Biochemist: An exposed isoleucine sits among arginines on the strands of our target, a bacterial CYTH domain-containing protein. The target sequence is: MGFEKWEPQPEFERFPASVTIVQSRLIRLPSPVASMLRLRGKSSANLYYDKKRKVIGIRALDRKEEGAAKIRQSGKSTSLHVPSFFRSYEIEIPGIKRFHCWYDEKERMAMIDISRPSPRGRPAGT

The swaps all go into an 89-residue minibinder, whose starting sequence is: GLSREEVLERFYEFYSAQMGRFGGEEDEEYEEAAARNLYRAVSERLGEPSEEFRRAAEETARRVREARTREEGAAIMEEFLAYLKRLIA

Predicted structure:
């Protein structure tokens, strides 16, 4: 009579649809996110910025073009190291922050909303 | 040899991997790859392996694992970055 049923907590929320930006230099995407954004297996991309909405666009290329950003695939991680892009638009993201992302079918590119940080999936402590 | 910027690319992946502990984004495979890739990049830049660098990177990782806050971890990583910049100047 004093027993409560144990309910296991779900573990599948570890990586919500968000990307990590590090020190205004690195955009990091875990494998599931990179796949959702059509960046897995690609080696270069064009970058776009909507200043009004504060949205970064990333469109993968089939071949390298002059001025294109490199996409690095390492382990289960996809990353772009693009300090000049952040500097050009005066985007300052100190430390490590996560941002909501989606793939825009109309524009055919990945979108990252940097207008405000997304909460980490489950904050450490409260 | 690798350029200074190419080494820094590897550093920021190492930084991201180590700091993932504070956001529930731990990934041992990524941590190991990032550490290995940084060590290789530094070795290529210097023209030889550096056991001093390898130990410094391992100590940095240990200190970040023991840090209580993201801010402490970031400070530890910034100290390591300053060391790295001197090493590959």
């Amino acid at each position: 009579m004093g027993f409560e049923k144990w309910e296991p907590q779900p573990e599948f929320e570890r990586f919500p649809a968000s990307v990590t930006i590090v020190q205004s230099r690195l955009i990091r995407l875990p494998s599931p996110v990179a796949s959702m954004l059509r960046l897995r297996g690609k080696s270069s991309a064009n970058l776009y910025y909507d200043k009004k909405r504060k949205v970064i666009g990333i469109r993968a290329l089939d071949r390298k073009e002059e001025g294109a950003a490199k996409i690095r695939q390492s382990g289960k991680s996809t990353s772009l190291h693009v300090p000049s892009f952040f500097r050009s638009y005066e985007i300052e993201i100190p430390g490590i922050k996560r941002f909501h992302c989606w793939y825009d079918e109309k524009e055919r590119m990945a979108m990252i909303d940097i207008s405000r940080p997304s909460p980490r999936g489950r904050p450490a402590g409260t | 040899g690798l350029s200074r910027e190419e080494v820094l690319e590897r550093f920021y992946e190492f930084y991201s991997a180590q700091m993932g502990r504070f956001g529930g984004e731990e990934d041992e495979e990524y941590e190991e790859a990032a550490a290995r890739n940084l060590y290789r990049a530094v070795s290529e830049r210097l023209g030889e392996p550096s056991e001093e660098f390898r130990r410094a990177a391992e100590e940095t990782a240990r200190r970040v694992r023991e840090a209580r806050t993201r801010e402490e971890g970031a400070a530890i990583m910034e100290e390591f970055l300053a060391y790295l910049k001197r090493l590959i100047a």

Structural biologist: The structures and binding changes are all computed, not measured. Each variant is built on and compared with the best design so far, the template.

Biochemist: In helix 1, E9 rests on target H81, while E13 touches target L26, pairs with R72 and hydrogen-bonds to S79. Is E to K at position 9, with E to T at 13, an improvement?

Structural biologist: No, a predicted step backward, with no reliable placement. Losing two acids probably suits this basic surface poorly.

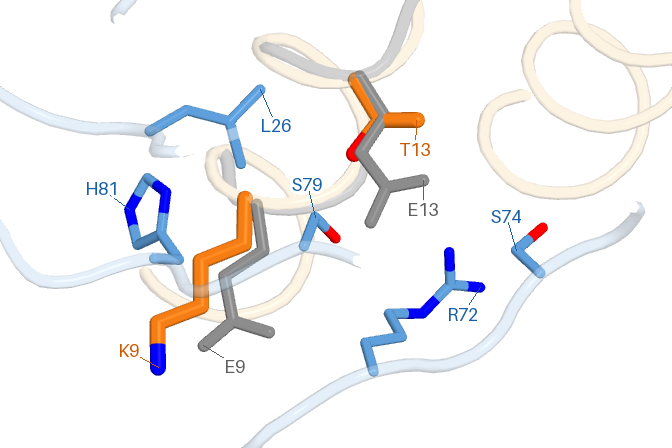
E to K at 9 and E to T at 13, overlaid on the template's pose near target L26, R72 and H81, with old side chains gray, new ones orange and target residues blue. Throughout, dashed lines are the polar contacts of just the one model drawn; some don't hold up in repeat predictions, and the text doesn't count them.

Biochemist: Does the binder do better with Q to L at position 18 and K to R at 85? These residues, in helices 1 and 4, lack steady target contacts.

Structural biologist: No, it is predicted to do worse. Its docking is uncertain, and the contacts don't explain why.

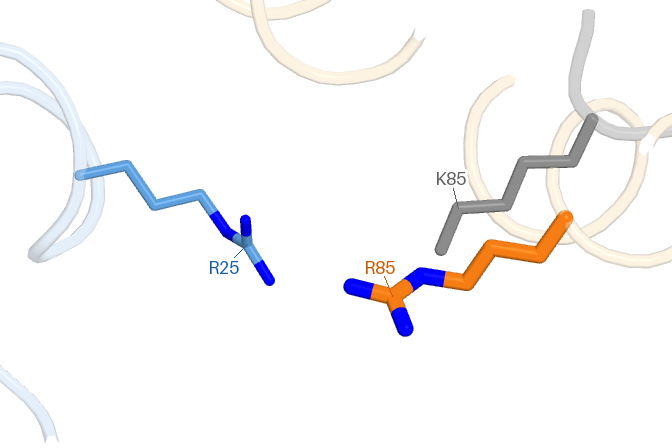
K to R at 85, with target R25.

Biochemist: In helix 1, E5 forms a salt bridge with target R25, which L8 grazes. If I introduce E to F at position 5 and L to K at 8, does binding go down?

Structural biologist: Yes, predicted binding drops, and no clear pose emerges. Removing an acid and adding a base beside that arginine may cause repulsion.

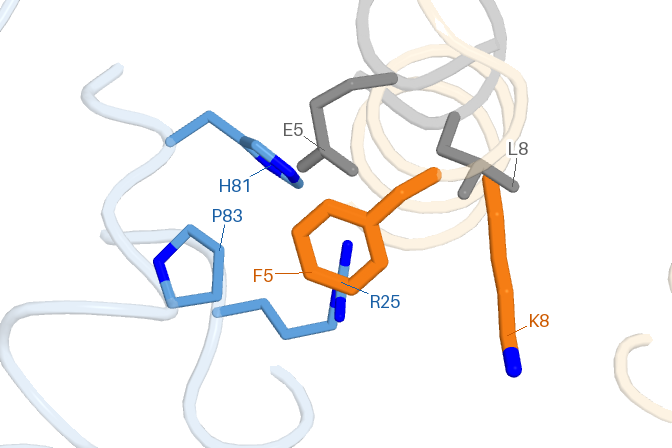
E to F at 5 and L to K at 8, overlaid near target R25, H81 and P83.

Biochemist: S16 in helix 1 brushes target V22, L26, R28 and I96; A74 in helix 4 has no steady partner. Verdict on S to A at position 16 with A to E at 74?

Structural biologist: Strongly beneficial in the prediction, so this becomes the template. A16 lightly touches target V22, L26 and I96, while E74 lies against target G95 and I96, hydrogen-bonding to the latter's backbone. Either that bond or removing a hydroxyl from a greasy patch could be responsible.

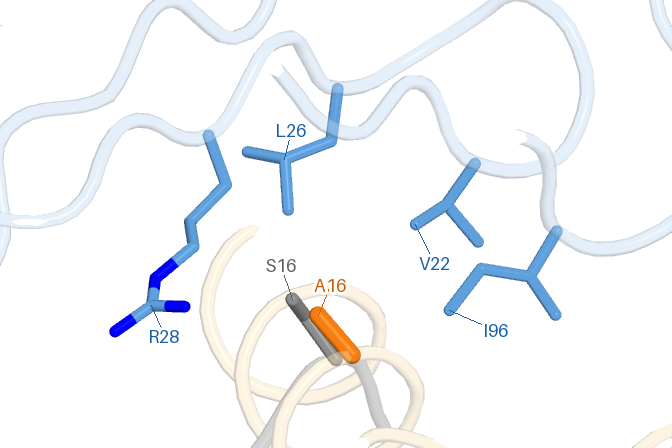
S to A at 16, with target V22, L26, R28 and I96.

Biochemist: Loop residue D27 has no lasting target contact. Does D to V at position 27 enhance binding?

Structural biologist: No, it reduces predicted binding. Valine finds no partner either, though binder Y30 gains contact with target K76. Losing negative charge may be the cost.

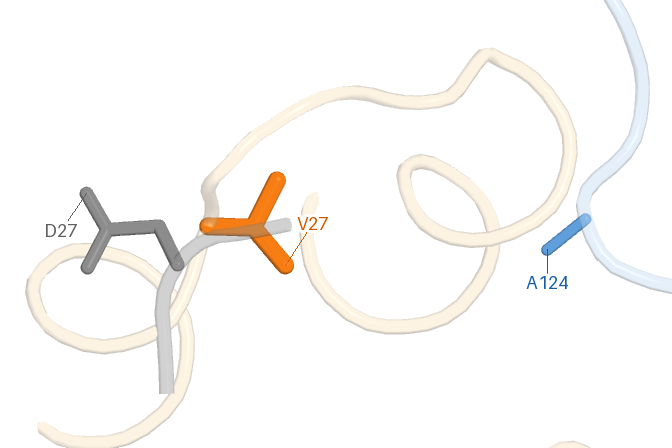
D to V at 27, with target A124.

Biochemist: R10 in helix 1 leans on the like-charged target R72, the partner of binder E13. Would R to D at position 10, with E to V at 13, improve on the template?

Structural biologist: No, a large predicted step backward, without a dependable pose. An acid at 10 apparently cannot replace the polar contacts of E13, though the swaps aren't separated.

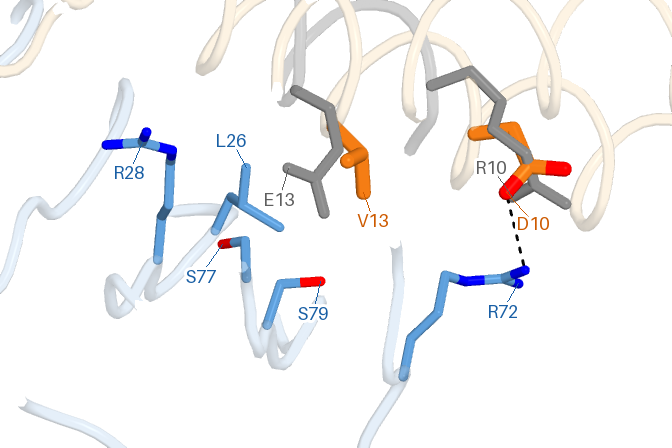
R to D at 10 and E to V at 13, with target L26, R72 and S79.

Biochemist: Y15 in helix 1 covers target V22, Q23 and I96; R70 in helix 4 sits near target K97. Is binding better with Y to Q at position 15 and R to I at 70?

Structural biologist: No, it is modelled as far worse, with the placement unresolved. I suspect the hydrophobic patch misses the aromatic ring, but either swap could contribute.

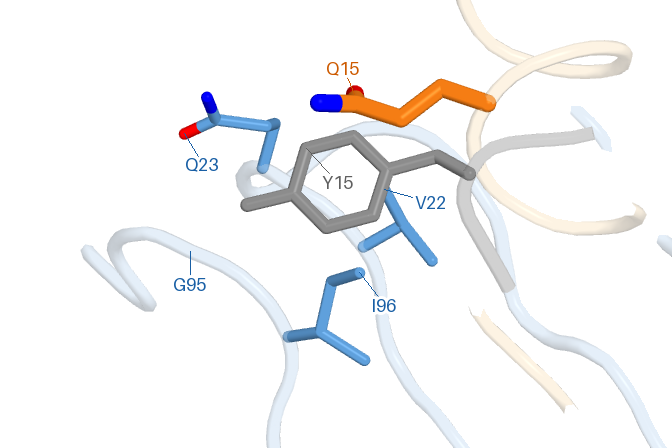
Y to Q at 15, with target V22, Q23, G95 and I96.

Biochemist: Near binder Y15, Y12 contacts target V22, Q23, R25, L26 and H81. With Y to D at position 12 and Y to M at 15, does binding fall?

Structural biologist: Yes, it is predicted to drop. D12 pairs with target R25 but loses H81, and M15 touches target V22, G95 and I96. The bonds from binder E5 to target R25 and binder E13 to target S79 disappear. The tyrosines probably fill this surface better.

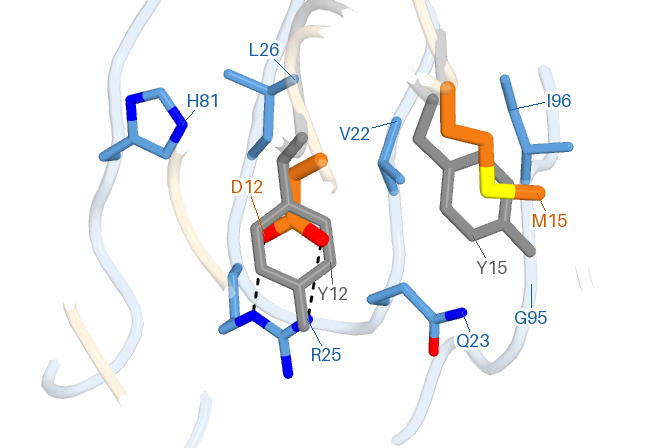
Y to D at 12 and Y to M at 15, with target V22, R25, H81 and I96.

Biochemist: Verdict on E to I at position 13 alone, where glutamate meets target L26, R72 and S79?

Structural biologist: Detrimental, by prediction. Isoleucine keeps only target L26. Binder E9 takes over the pairing with target R72, but that seems insufficient to replace the carboxylate at 13.

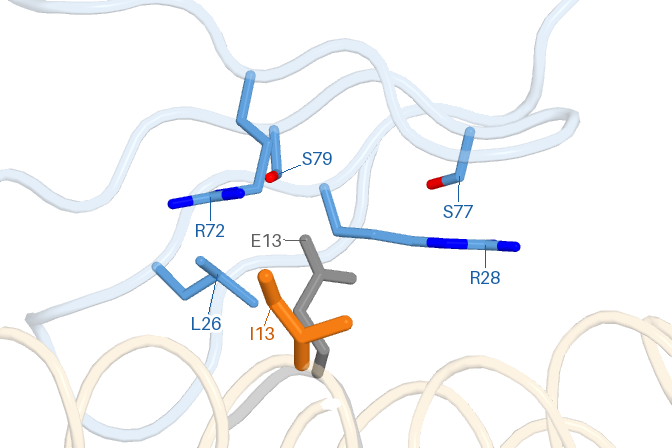
E to I at 13, with target L26, R72 and S79.

Biochemist: Does D to E at position 27, lengthening that unpartnered loop acid, enhance binding?

Structural biologist: Yes, it enhances predicted binding and joins the template. E27 forms a salt bridge with target R28, and binder E13 settles against target R72. The extra methylene likely supplies the reach.

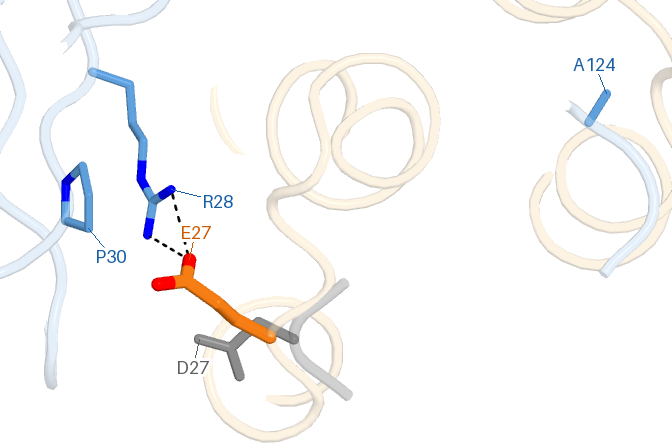
D to E at 27, with target R28, P30 and A124.

Biochemist: Loop residue G24 skims target G121 and R122. Is G to S at position 24 an improvement?

Structural biologist: No, a computed step backward. Serine holds no steady contact. Binder Y12 gains a hydrogen bond to target Q23, but in helix 2, E29 and N37 lose target K76 and S74, respectively. The loop may need glycine's flexibility.

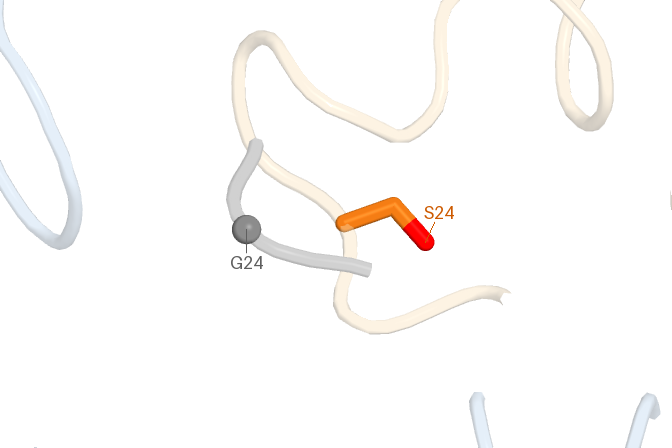
G to S at 24, with the template overlaid on the variant's pose.

Biochemist: Binder K85 has no steady partner. Is binding better with K to R at position 85 alone?

Structural biologist: No, it is predicted to be about the same, so lysine stays. R85 lies near the like-charged target R25, while binder E9 pairs with target K70. This casts suspicion on leucine at 18 in the earlier pair, although the template differs.

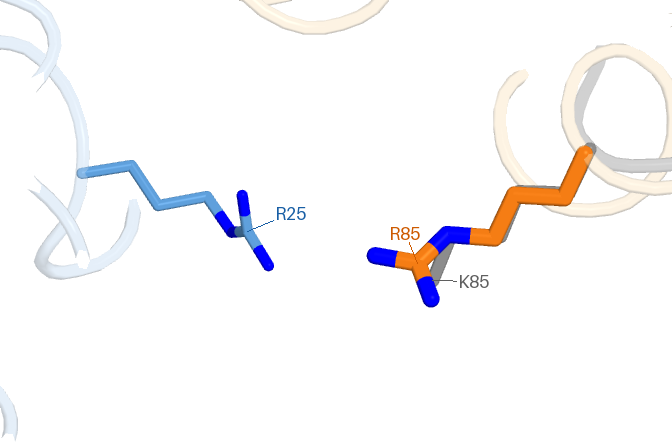
K to R at 85, with target R25.

Biochemist: Binder E13 holds target L26, R72 and S79, and binder A16 just reaches the hydrophobic patch. If I introduce E to Q at position 13 and A to I at 16, does binding go down?

Structural biologist: Yes, predicted binding drops sharply, leaving no trustworthy pose. Glutamine lacks the charge for a salt bridge, and isoleucine may crowd the patch.

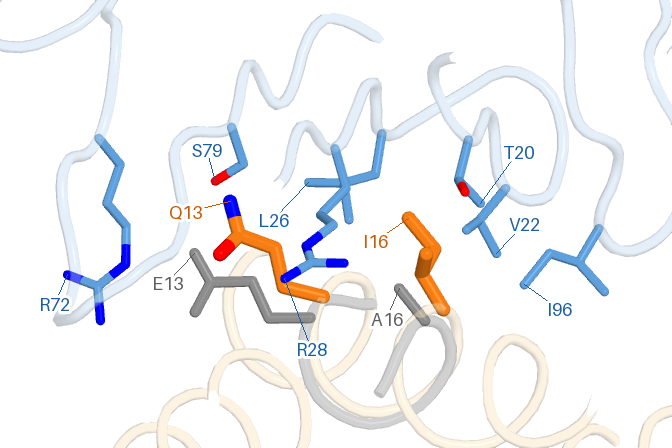
E to Q at 13 and A to I at 16, overlaid near target V22, L26, R72 and I96.

Biochemist: In helix 4, R70 now grazes target I96, and L81 has no regular contact. Verdict on R to Q at position 70 with L to E at 81?

Structural biologist: Predicted beneficial, and both enter the template. Q70 rests on target I96, hydrogen-bonding to its backbone and to R98. E81 replaces binder E78 in bonding to target Q23. The backbone of binder M19 also bonds to target R98, though binder E5 loses target R25. Both swaps make the binder more negative, and either could help.

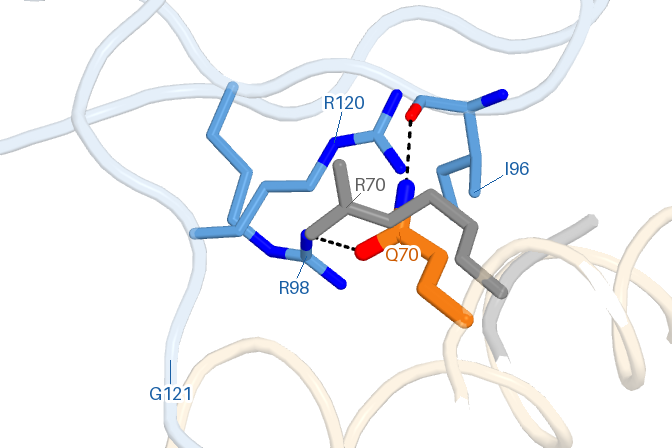
R to Q at 70, with target I96, R98, R120 and G121.

Biochemist: F22 in helix 1 shares a backbone hydrogen bond with target G121. Does F to S at position 22 enhance binding?

Structural biologist: No, it reduces modelled binding. That bond goes, the pose shifts, and binder M19 and Q70 release target R98. The ring perhaps keeps this stretch of backbone in position.

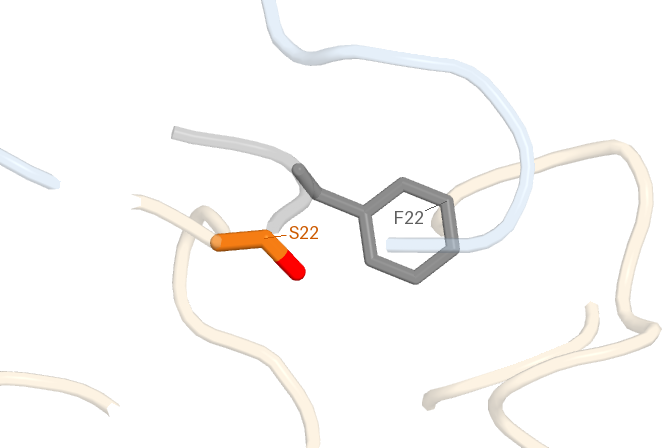
F to S at 22, with the template overlaid on the variant's pose.

Biochemist: R21 in helix 1 has no steady target contact, while binder Q70 engages target I96 and R98. Is R to W at position 21, with Q to E at 70, an improvement?

Structural biologist: No, a large predicted step backward. The binder has no convincing placement, so contacts cannot explain it.

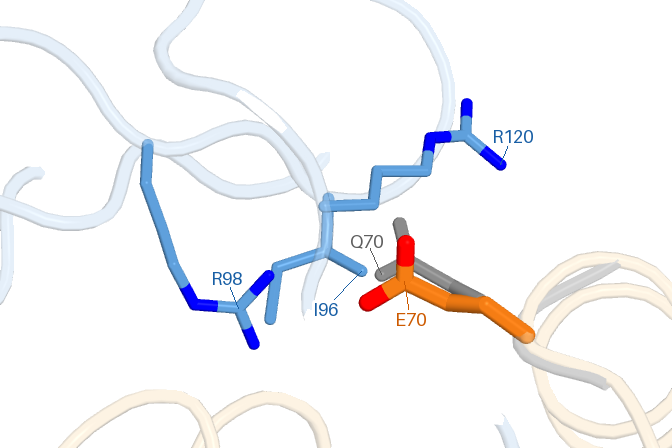
Q to E at 70, overlaid near target I96, R98 and R120.

Biochemist: Is binding better with only Q to E at position 70, beside target I96 and R98?

Structural biologist: No, about the same by prediction, so glutamine stays. E70 still touches target I96 and gains a salt bridge with R98, perhaps offsetting the lost backbone bond. That implicates tryptophan at 21 in the previous variant, alone or in combination.

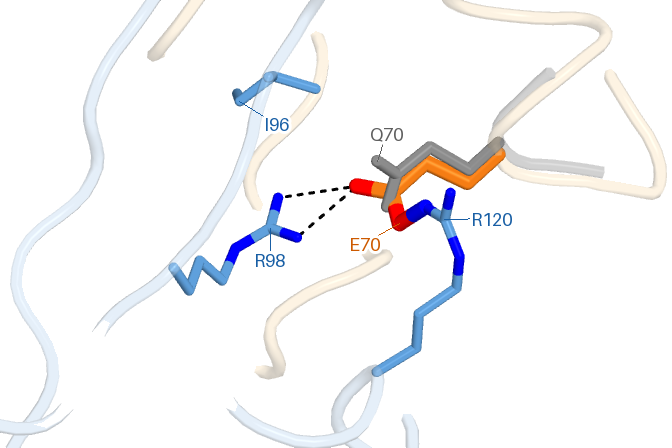
Q to E at 70, with target I96, R98 and R120.

Biochemist: Which design comes out best?

Structural biologist: The one carrying A16, E27, Q70, E74 and E81, predicted to bind far better than the start: GLSREEVLERFYEFYAAQMGRFGGEEEEEYEEAAARNLYRAVSERLGEPSEEFRRAAEETARRVREARTQEEGEAIMEEFEAYLKRLIA

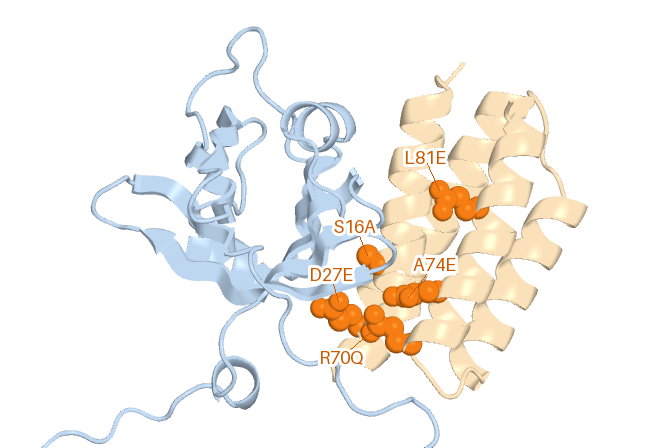
The final complex, with the target pale blue, the binder pale orange and side chains that differ from the start as orange spheres.

Biochemist: So what does this target want from a binder?

Structural biologist: The predictions favor acids that reach its arginines: E13 for target R72 and E27 for target R28. Over the target's V22, L26 and I96 patch, they favor aromatic Y12 and Y15 beside a small A16. In helix 4, they favor hydrogen-bonding side chains: glutamine or glutamate at 70 for target R98, E74 for the target I96 backbone, and E81 for target Q23. Several of these preferences rest on paired swaps.

They argue against removing the acid at 13, adding positive charge near target R25, or putting bulky hydrophobic residues at 16 or 21. They also favor keeping binder G24 and F22, which probably shape the backbone that positions other contacts.